Nanobody mutations at the surface of a Massilia HAF repeat protein

The target is a HAF repeat-containing protein from Massilia, possibly a single domain of it.

Target sequence: MINNRGMVCGQSDLGGFCWYRGKLTQLKPLAGDTFAYSFGLNDKNQVVGVSYSLDRPRRAVMFVQGRARSLSVASHHHSEANDINDLGQIVGGFSDTIGQSMAYVSWHGTVRDLGTLGGPRRNDAGFGINDRGQIVGDVSKPNTPPEVGAATAFL

Starting nanobody, numbered sequentially along the chain: QVQLQESGGGLVQPGGSLRLSCAASGDIDNIEFVGWYRQAPGHQRELVAVKSFFPSAYYTESVKGRFTISRDNARKMVYLQMNSLKPEDTAVYYCNADNWSPGSRGLGDYYYWGQGTQVTVSS

Predicted starting complex, target first:
């Protein structure tokens, strides 16, 4: 990922990283997690993604000075932050303990479930958002690898 | 669909070594994260080590420098080399795998457990 200010974010063997003006910043997970990854970057150098640990719920995060802060998505299981626009609107997905997933938008500390926008099944995630607030997403079956059973939903 | 089977546990004296093996079978072509947990009697399960496809690995503090996780993807094997064993390492050791990855992403559960193998360290 690259933005219009020349910030680059990606993944490495130590987890996610960002590079900006000659400085490499290793992204650090939430306390108690093992890795963090970057999924979204805007032109205000705001970075979103996930805090990961084996066999525990993944948690949607924003990175502040390379350190994860929870987005406090009201998840019953996994949550991920997949993209951020220049208005600070964050799109992602969260799941419950019975294997359903839903897309969301987070803005100004408020999280909105996009359930019906992802179709009649609750196996949705938001993957992209533009500066007009238009969202693209995908549908995944519970307990299926992301490349299997996926479908695309546009909002 | 993915099955994990541990082996290589046993009784060992303090300061000794063991190598645990975990054989993976089933639909496992793209297991991204592998790890080991342990559970001592009367204690909660704890994470020991985690490894992705990348060279780096995570270790819990009490085993750093003594334990090494490795994997052989061609043989679908995961290993835990345990050196300088101590009585506090006595536990049932479980192999674990997770097919989630930052490149594929997804909100489902893609992790699998083994049956466990006993490691006993006693004088």
């Amino acid at each position: 990922m690259i933005n219009n200010r020349g910030m680059v974010c990606g993944q490495s063997d130590l987890g996610g990283f960002c590079w900006y003006r000659g400085k490499l910043t290793q992204l650090k997970p939430l306390a108690g997690d093992t890795f963090a990854y970057s999924f979204g970057l805007n032109d205000k150098n705001q970075v979103v993604g996930v805090s990961y640990s084996l066999d525990r719920p993944r948690r949607a995060v924003m990175f502040v000075q390379g350190r994860a802060r929870s987005l406090s998505v009201a998840s019953h299981h996994h949550s991920e932050a997949n993209d951020i626009n220049d208005l600070g609107q964050i799109v992602g997905g969260f799941s419950d303990t019975i294997g359903q997933s839903m897309a969301y938008v987070s803005w100004h500390g408020t999280v909105r479930d996009l359930g019906t926008l992802g179709g009649p099944r609750r196996n949705d995630a938001g993957f992209g958002i533009n500066d007009r607030g238009q969202i693209v997403g995908d549908v995944s079956k519970p307990n299926t690898p992301p490349e299997v059973g996926a479908a695309t939903a546009f909002l | 669909q993915v099955q994990l089977q541990e082996s290589g546990g046993g009784l060992v004296q303090p300061g000794g070594s063991l190598r645990l093996s975990c054989a993976a079978s089933g639909d496992i072509d793209n297991i991204e994260f592998v790890g080991w947990y342990r559970q001592a009697p009367g204690h909660q399960r704890e994470l020991v080590a985690v490894k992705s496809f990348f060279p780096s690995a995570y270790y819990t503090e009490s085993v750093k420098g003594r334990f090494t996780i490795s994997r052989d993807n061609a043989r679908k094997m995961v290993y835990l080399q345990m050196n300088s064993l101590k009585p506090e390492d006595t536990a049932v050791y479980y192999c674990n795998a997770d097919n989630w990855s930052p490149g594929s992403r997804g909100l489902g559960d893609y992790y699998y457990w083994g049956q466990g193998t006993q490691v006993t360290v006693s004088s």

All structures and binding effects described here are computed, and none has been measured.

The first design, p.Gly103Phe + p.Tyr111Arg, is a better predicted binder than the starting nanobody. In CDR3, Gly103 has no steady contact, whereas phenylalanine reaches target Gln11. Arg111 exchanges the tyrosine's packing on target Asp55 for a hydrogen bond to the backbone of target Arg56. These gains may outweigh the loss of the salt bridge between binder Arg45 and target Asp55. Both mutations are carried forward.

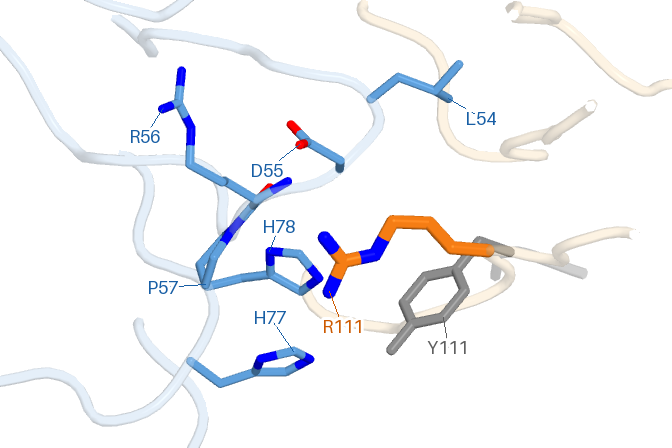
Close-up of p.Tyr111Arg near target Leu54, Asp55 and Arg56, with the old side chain gray, the new one orange and target residues blue. Each close-up shows one of several predicted models, with close polar atoms joined by dashes; the discussion ignores those that don't recur across predictions.

With p.Asn96Phe + p.Gly108Pro, predicted affinity falls sharply. Phe96 rests on target Leu54, as the asparagine did. Proline, which has no backbone NH and restricts the shape of CDR3, lies against target Asn123. The backbone hydrogen bonds from binder positions 106 and 108 to target Arg58 disappear, and binder Leu107 leaves target Glu80 and Gly93, suggesting a distorted loop.

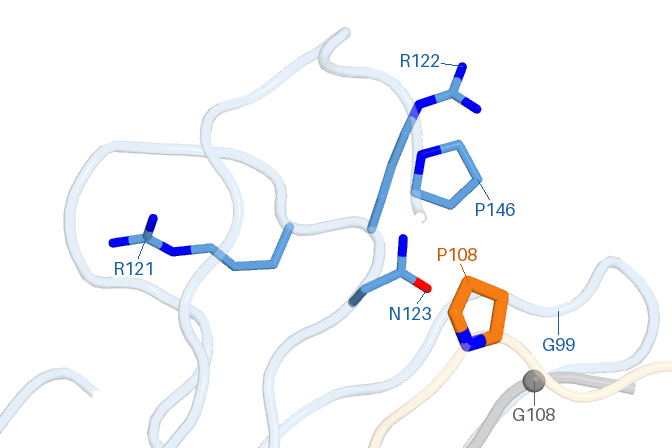
Close-up of p.Gly108Pro with target Gly99, Arg122 and Asn123.

The design p.Tyr58Trp + p.Pro102Arg + p.Phe103Tyr + p.Arg111Ser comes out behind the best design so far in the prediction. Trp58 in CDR2 extends from target Thr34 to Phe35, and Arg102 adds contacts with target Gln11 and Ser12. However, Tyr103 loses the phenylalanine's hold on target Gln11, and Ser111 bonds to target Asp55 instead of the Arg56 backbone. Additional contacts evidently need not improve the prediction.

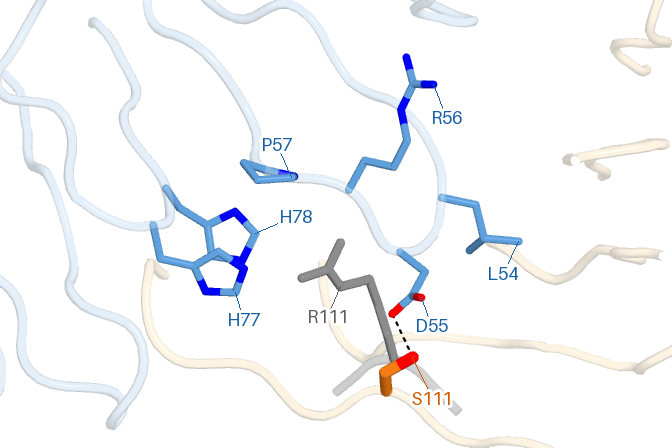
Close-up of p.Arg111Ser with target Leu54, Asp55 and Arg56.

Predicted binding is about unchanged by p.Phe33Ile + p.Phe54Lys + p.Ala97Ser + p.Trp100Met, which are not kept. Binder Phe33 in CDR1 lies on target Phe35, Tyr37 and Tyr52, while binder Trp100 covers target Tyr37, Phe39, Val50, Tyr52 and Arg58 and hydrogen-bonds to Glu80. Their replacements only graze the target. Lys54 stays on target Asp13, and position 97 remains marginal. The pose shifts and new contacts form, but these do not clearly explain why losing so much aromatic packing is tolerated.

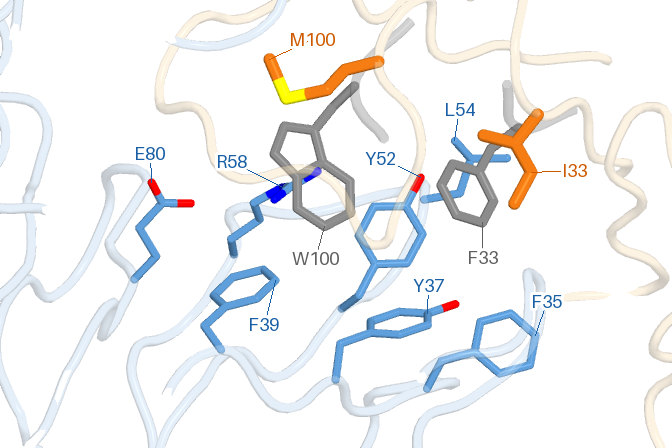
Close-up of p.Trp100Met and p.Phe33Ile with target Phe35, Tyr37, Phe39 and Tyr52.

The calculation strongly disfavors p.Asp98Val + p.Leu107Thr, for which no reliable binding arrangement emerges. In the best design so far, binder Asp98 hydrogen-bonds to target Tyr52, and binder Leu107 nestles against target His78, Ser79, Glu80, Gly93 and Phe94. Valine cannot make that side-chain bond, and threonine is shorter and more polar than leucine, so either could be responsible.

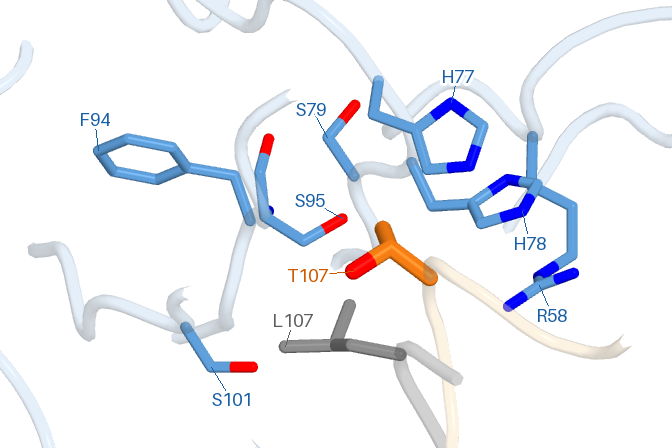
Close-up of p.Leu107Thr, laid onto the earlier pose, with target His78, Ser79 and Phe94.

The combination p.Phe33Tyr + p.Phe54Lys + p.Leu107Met + p.Tyr110Trp makes a much poorer predicted binder, again without a dependable pose. It alters the residues facing the target's aromatic patch, Asp13, the Phe94 region and Arg122, respectively. Since Lys54 was tolerated earlier, suspicion falls more on the added hydroxyl at 33, the longer chain at 107 or the larger ring at 110.

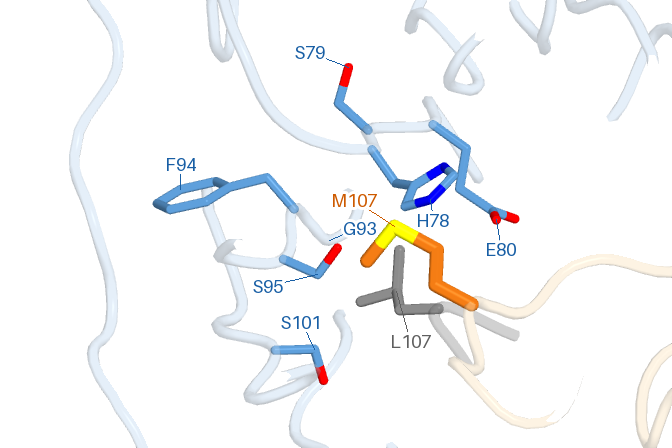
Close-up of p.Leu107Met with target His78, Glu80, Gly93 and Phe94.

The pair p.Pro102Asn + p.Gly108Glu is predicted to impair binding severely, and the nanobody cannot be placed with confidence. Previously, binder Pro102 rests on target Tyr37 and the Gly108 backbone bonds to target Arg58. Replacing both a rigid proline and a flexible glycine could reshape CDR3, although this design cannot separate their effects.

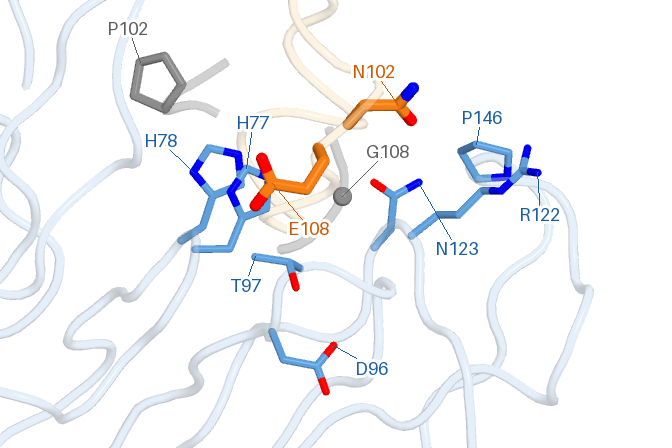
Close-up of p.Gly108Glu and p.Pro102Asn, laid onto the earlier pose, with target His78, Arg122 and Asn123.

Predicted affinity rises with p.Glu32Tyr + p.Gly106Ser + p.Gly108Glu + p.Asp109Ser, and this becomes the best design so far. Position 32 has no steady contact before or after. Ser106 and Glu108 give up the glycines' backbone hydrogen bonds to target Arg58, but the backbone of binder Leu107 now bonds to it, and position 109 moves from target His77 to His78. Removing two glycines may steady the loop, though no single mutation can be credited. Glu108 is thus acceptable here, which points toward Asn102 in the preceding design.

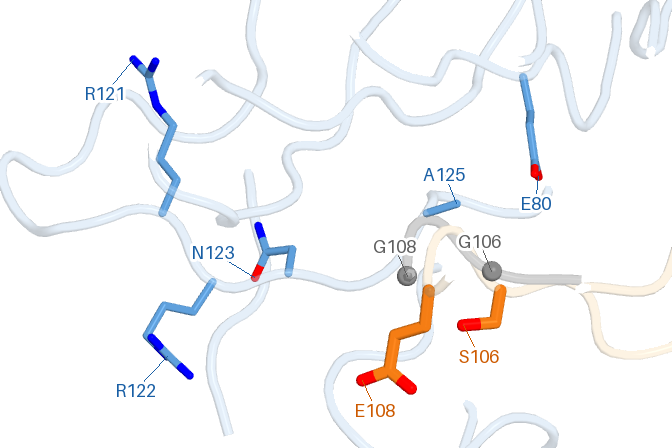
Close-up of p.Gly106Ser and p.Gly108Glu with target Glu80, Arg122 and Asn123.

The design p.Pro102Thr + p.Glu108Gln falls far behind in the prediction. Thr102 keeps the proline's contact with target Tyr37 but not Phe39, while Gln108 turns from the edge of target Arg58 to bond with the Gly99 backbone. Binder Phe103 and Leu107 lose target Gln11 and His78, respectively. This is consistent with Pro102 holding the surrounding loop in place.

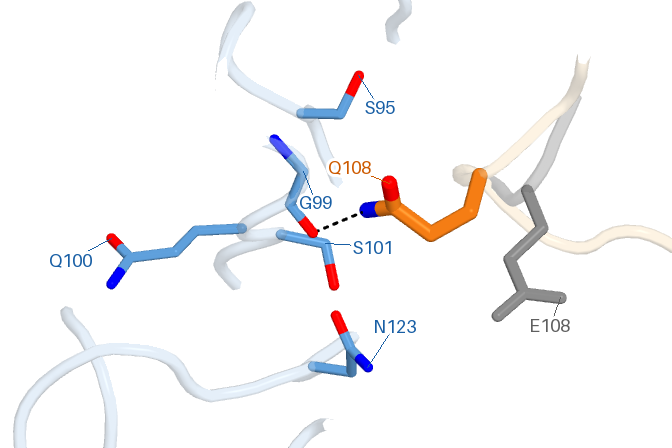
Close-up of p.Glu108Gln with target Ser95, Gly99 and Gln100.

For p.Phe54Glu + p.Leu107Val, the calculation shows little difference, and neither mutation is retained. Glu54 in CDR2 still lies on target Asp13 despite the like charge. The shorter Val107 loses target Ser79 and Glu80 but preserves the packing on His78, Gly93, Phe94 and Ser101 and the backbone bond to Arg58, which may be sufficient.

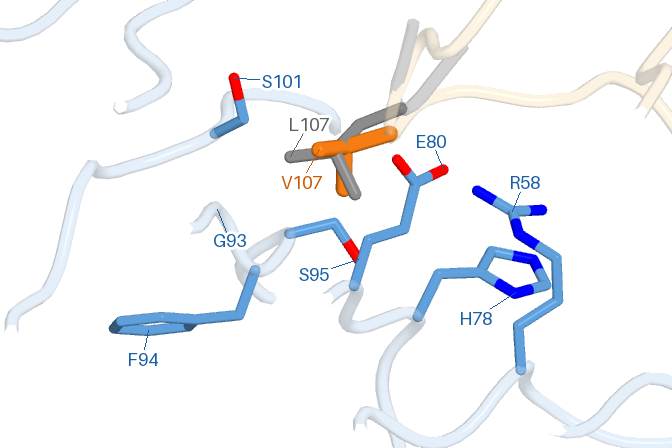
Close-up of p.Leu107Val with target Arg58, His78, Gly93 and Phe94.

A large fall in predicted affinity follows p.Phe33Leu + p.Val34Leu + p.Gly35Tyr + p.Ser106Asn. Of the target's aromatic patch, Leu33 retains only Tyr52. Leu34 loses a faint contact with target Leu54, Tyr35 merely brushes that residue, and Asn106 drifts from target Arg58 and Glu80 toward Phe127. The pose shifts, and binder framework Tyr37 loses target Leu54 and Asp55. The bulk added at 35 may crowd this loop of the target.

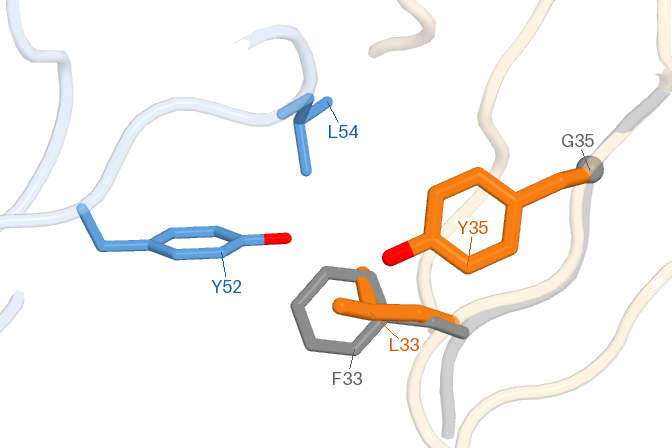
Close-up of p.Phe33Leu and p.Gly35Tyr, with the earlier binder laid onto the new pose, near target Tyr52 and Leu54.

The pair p.Pro55Gly + p.Leu107Val is heavily disfavored by the calculation. The nanobody adopts a different pose, with position 55 moving from the edge of target Asp13 to the vicinity of Glu80 and Asn82, and Val107 making no steady contact. Because Val107 was tolerated with Glu54, the likelier cause is glycine loosening a CDR2 turn that proline had constrained.

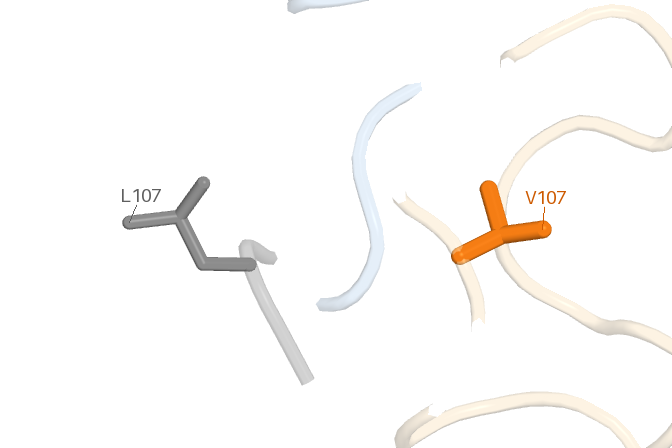
Close-up of p.Leu107Val, with the earlier binder laid onto the new pose and no target residue drawn.

With p.Tyr58Asn + p.Ser104Gly + p.Arg105Ile + p.Ser109Glu, the nanobody is a far poorer predicted binder. Asn58 trades aromatic packing on target Thr34 and Phe35 for a hydrogen bond to the Thr34 backbone. Position 104 stays free, and Ile105 loses the arginine's light contact with target Phe127. Glu109 bonds to target His77, while positions 107 and 109 both leave target His78. The new hydrogen bonds apparently do not compensate for the lost packing.

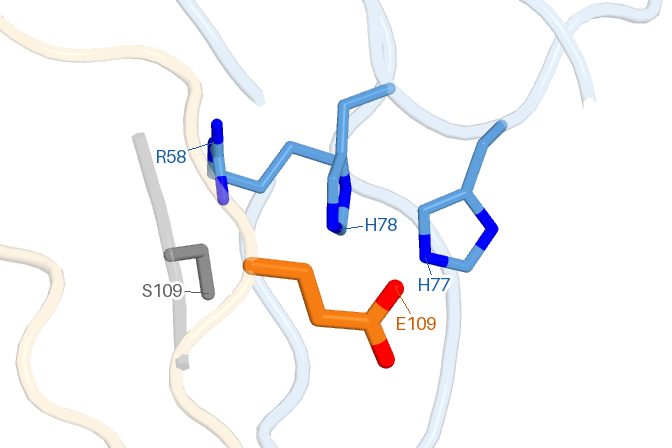
Close-up of p.Ser109Glu with target Arg58, His77 and His78.

The mutations p.Asn30Ser + p.Phe54Arg leave predicted affinity roughly level and are set aside. Position 30 in CDR1 has no steady contact in either form. Arg54 lies on target Asp13 without forming a salt bridge, and binder Ser52 replaces Ser56 as that aspartate's hydrogen-bond partner. Since lysine, glutamate and arginine all appear in neutral designs, charge at position 54 seems to matter little.

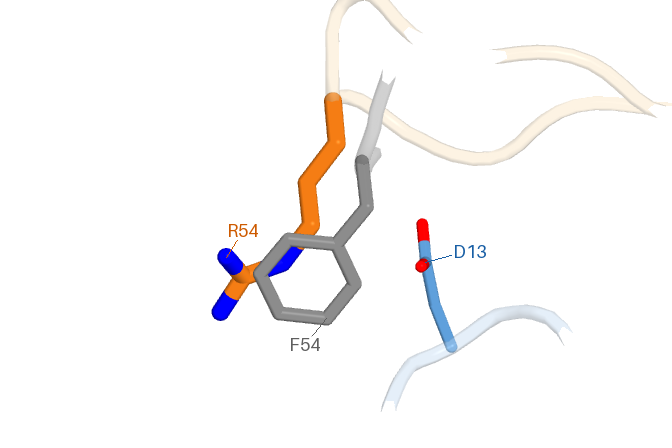
Close-up of p.Phe54Arg with target Asp13.

The set p.Ala57Thr + p.Ser104Lys + p.Leu107Val + p.Glu108Gly is predicted to impair binding. Thr57 gains only a glancing contact with target Phe35, Lys104 remains free, and Gly108 skims target Arg58, Ser95 and Gly99. Val107 keeps its backbone bond to target Arg58 and gains Ser95, but loses Ser79, Glu80 and, this time, His78. That reduced coverage, or renewed flexibility at 108, may account for the decline.

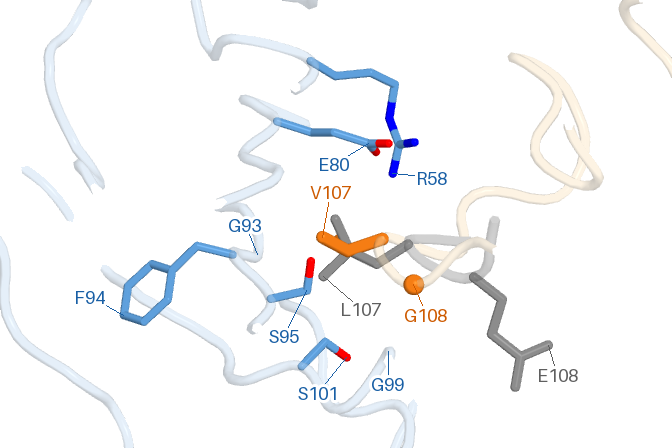
Close-up of p.Leu107Val and p.Glu108Gly with target Arg58, Gly93, Phe94 and Ser95.

The design p.Phe54Trp + p.Phe103Ile + p.Ser109Ala + p.Arg111Leu comes out behind in the prediction. Trp54 stays on target Asp13, but Ile103 loses target Gln11 and Ala109 scarcely reaches target His78. In the best design so far, Arg111 hydrogen-bonds to the backbone of target Ser53, Leu54 and Arg56, despite the nearby positive charge of target Arg58. Leucine keeps the packing on Leu54 but has no side-chain donors, which probably contributes to the loss.

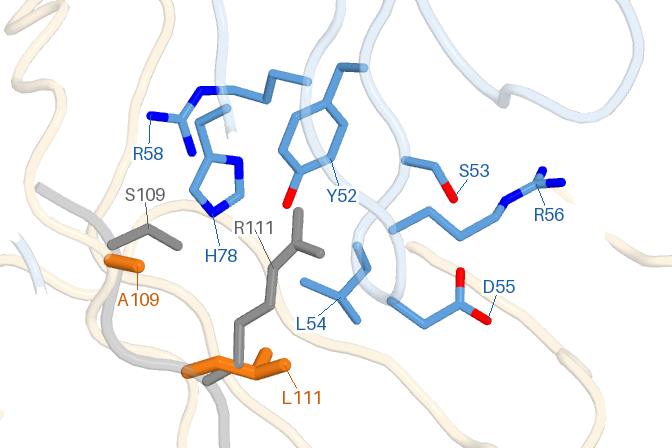
Close-up of p.Arg111Leu and p.Ser109Ala with target Ser53, Leu54, Arg56 and His78.

Predicted affinity drops steeply with p.Pro55Asn + p.Arg105Lys, and no trustworthy pose is found. Binder Pro55 and Arg105 only brush target Asp13 and Phe127, respectively, so direct contacts do not explain the result. An effect on loop shape is plausible, as every design replacing either residue is strongly disfavored.

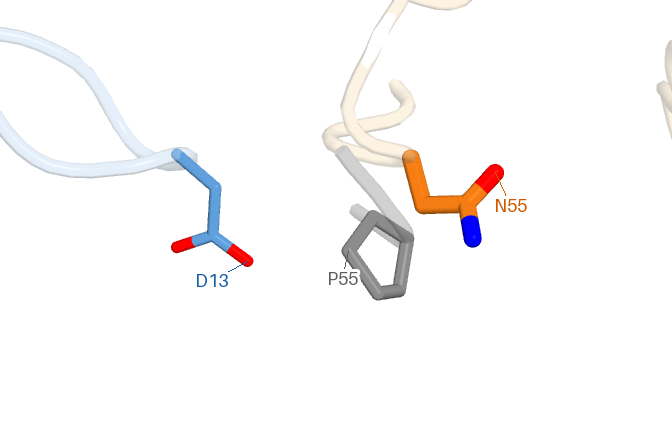
Close-up of p.Pro55Asn, laid onto the earlier pose, with target Asp13.

The best design overall carries p.Glu32Tyr + p.Gly103Phe + p.Gly106Ser + p.Gly108Glu + p.Asp109Ser + p.Tyr111Arg. It is a better predicted binder than the starting nanobody, and its interface is modelled with confidence.

Final nanobody sequence: QVQLQESGGGLVQPGGSLRLSCAASGDIDNIYFVGWYRQAPGHQRELVAVKSFFPSAYYTESVKGRFTISRDNARKMVYLQMNSLKPEDTAVYYCNADNWSPFSRSLESYRYWGQGTQVTVSS

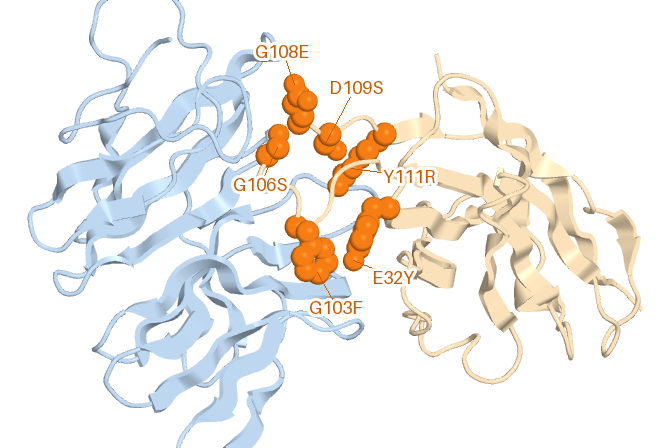
The whole final complex, with the target pale blue, the binder pale orange and side chains that differ from the start as orange spheres.

The predictions favor a binder that covers this target's strand faces with nonpolar side chains and meets its loops with hydrogen bonds. Binder Phe33, Tyr58 and Trp100 lie across the surface formed by target Thr34, Phe35, Tyr37, Phe39 and Tyr52, although Phe33 and Trp100 are dispensable in one shifted pose. Position 107 suits leucine, or sometimes valine, against target His78, Gly93 and Phe94, with its backbone bonded to target Arg58. Phenylalanine at 103 reaches target Gln11, serine at 109 fits beside target His78, and Asp98 bonds to target Tyr52. The target loop from Ser53 to Arg56 is held by the hydrogen bonds of Arg111 together with binder framework Tyr37 and Trp113.

The calculations also favor keeping Pro55, Pro102 and Arg105, whereas position 54 accepts either charge. They argue against bulk at 35, threonine or methionine at 107, proline at 108, and exchanging established packing for isolated hydrogen bonds. Because every design combines mutations, these preferences for individual positions remain inferences.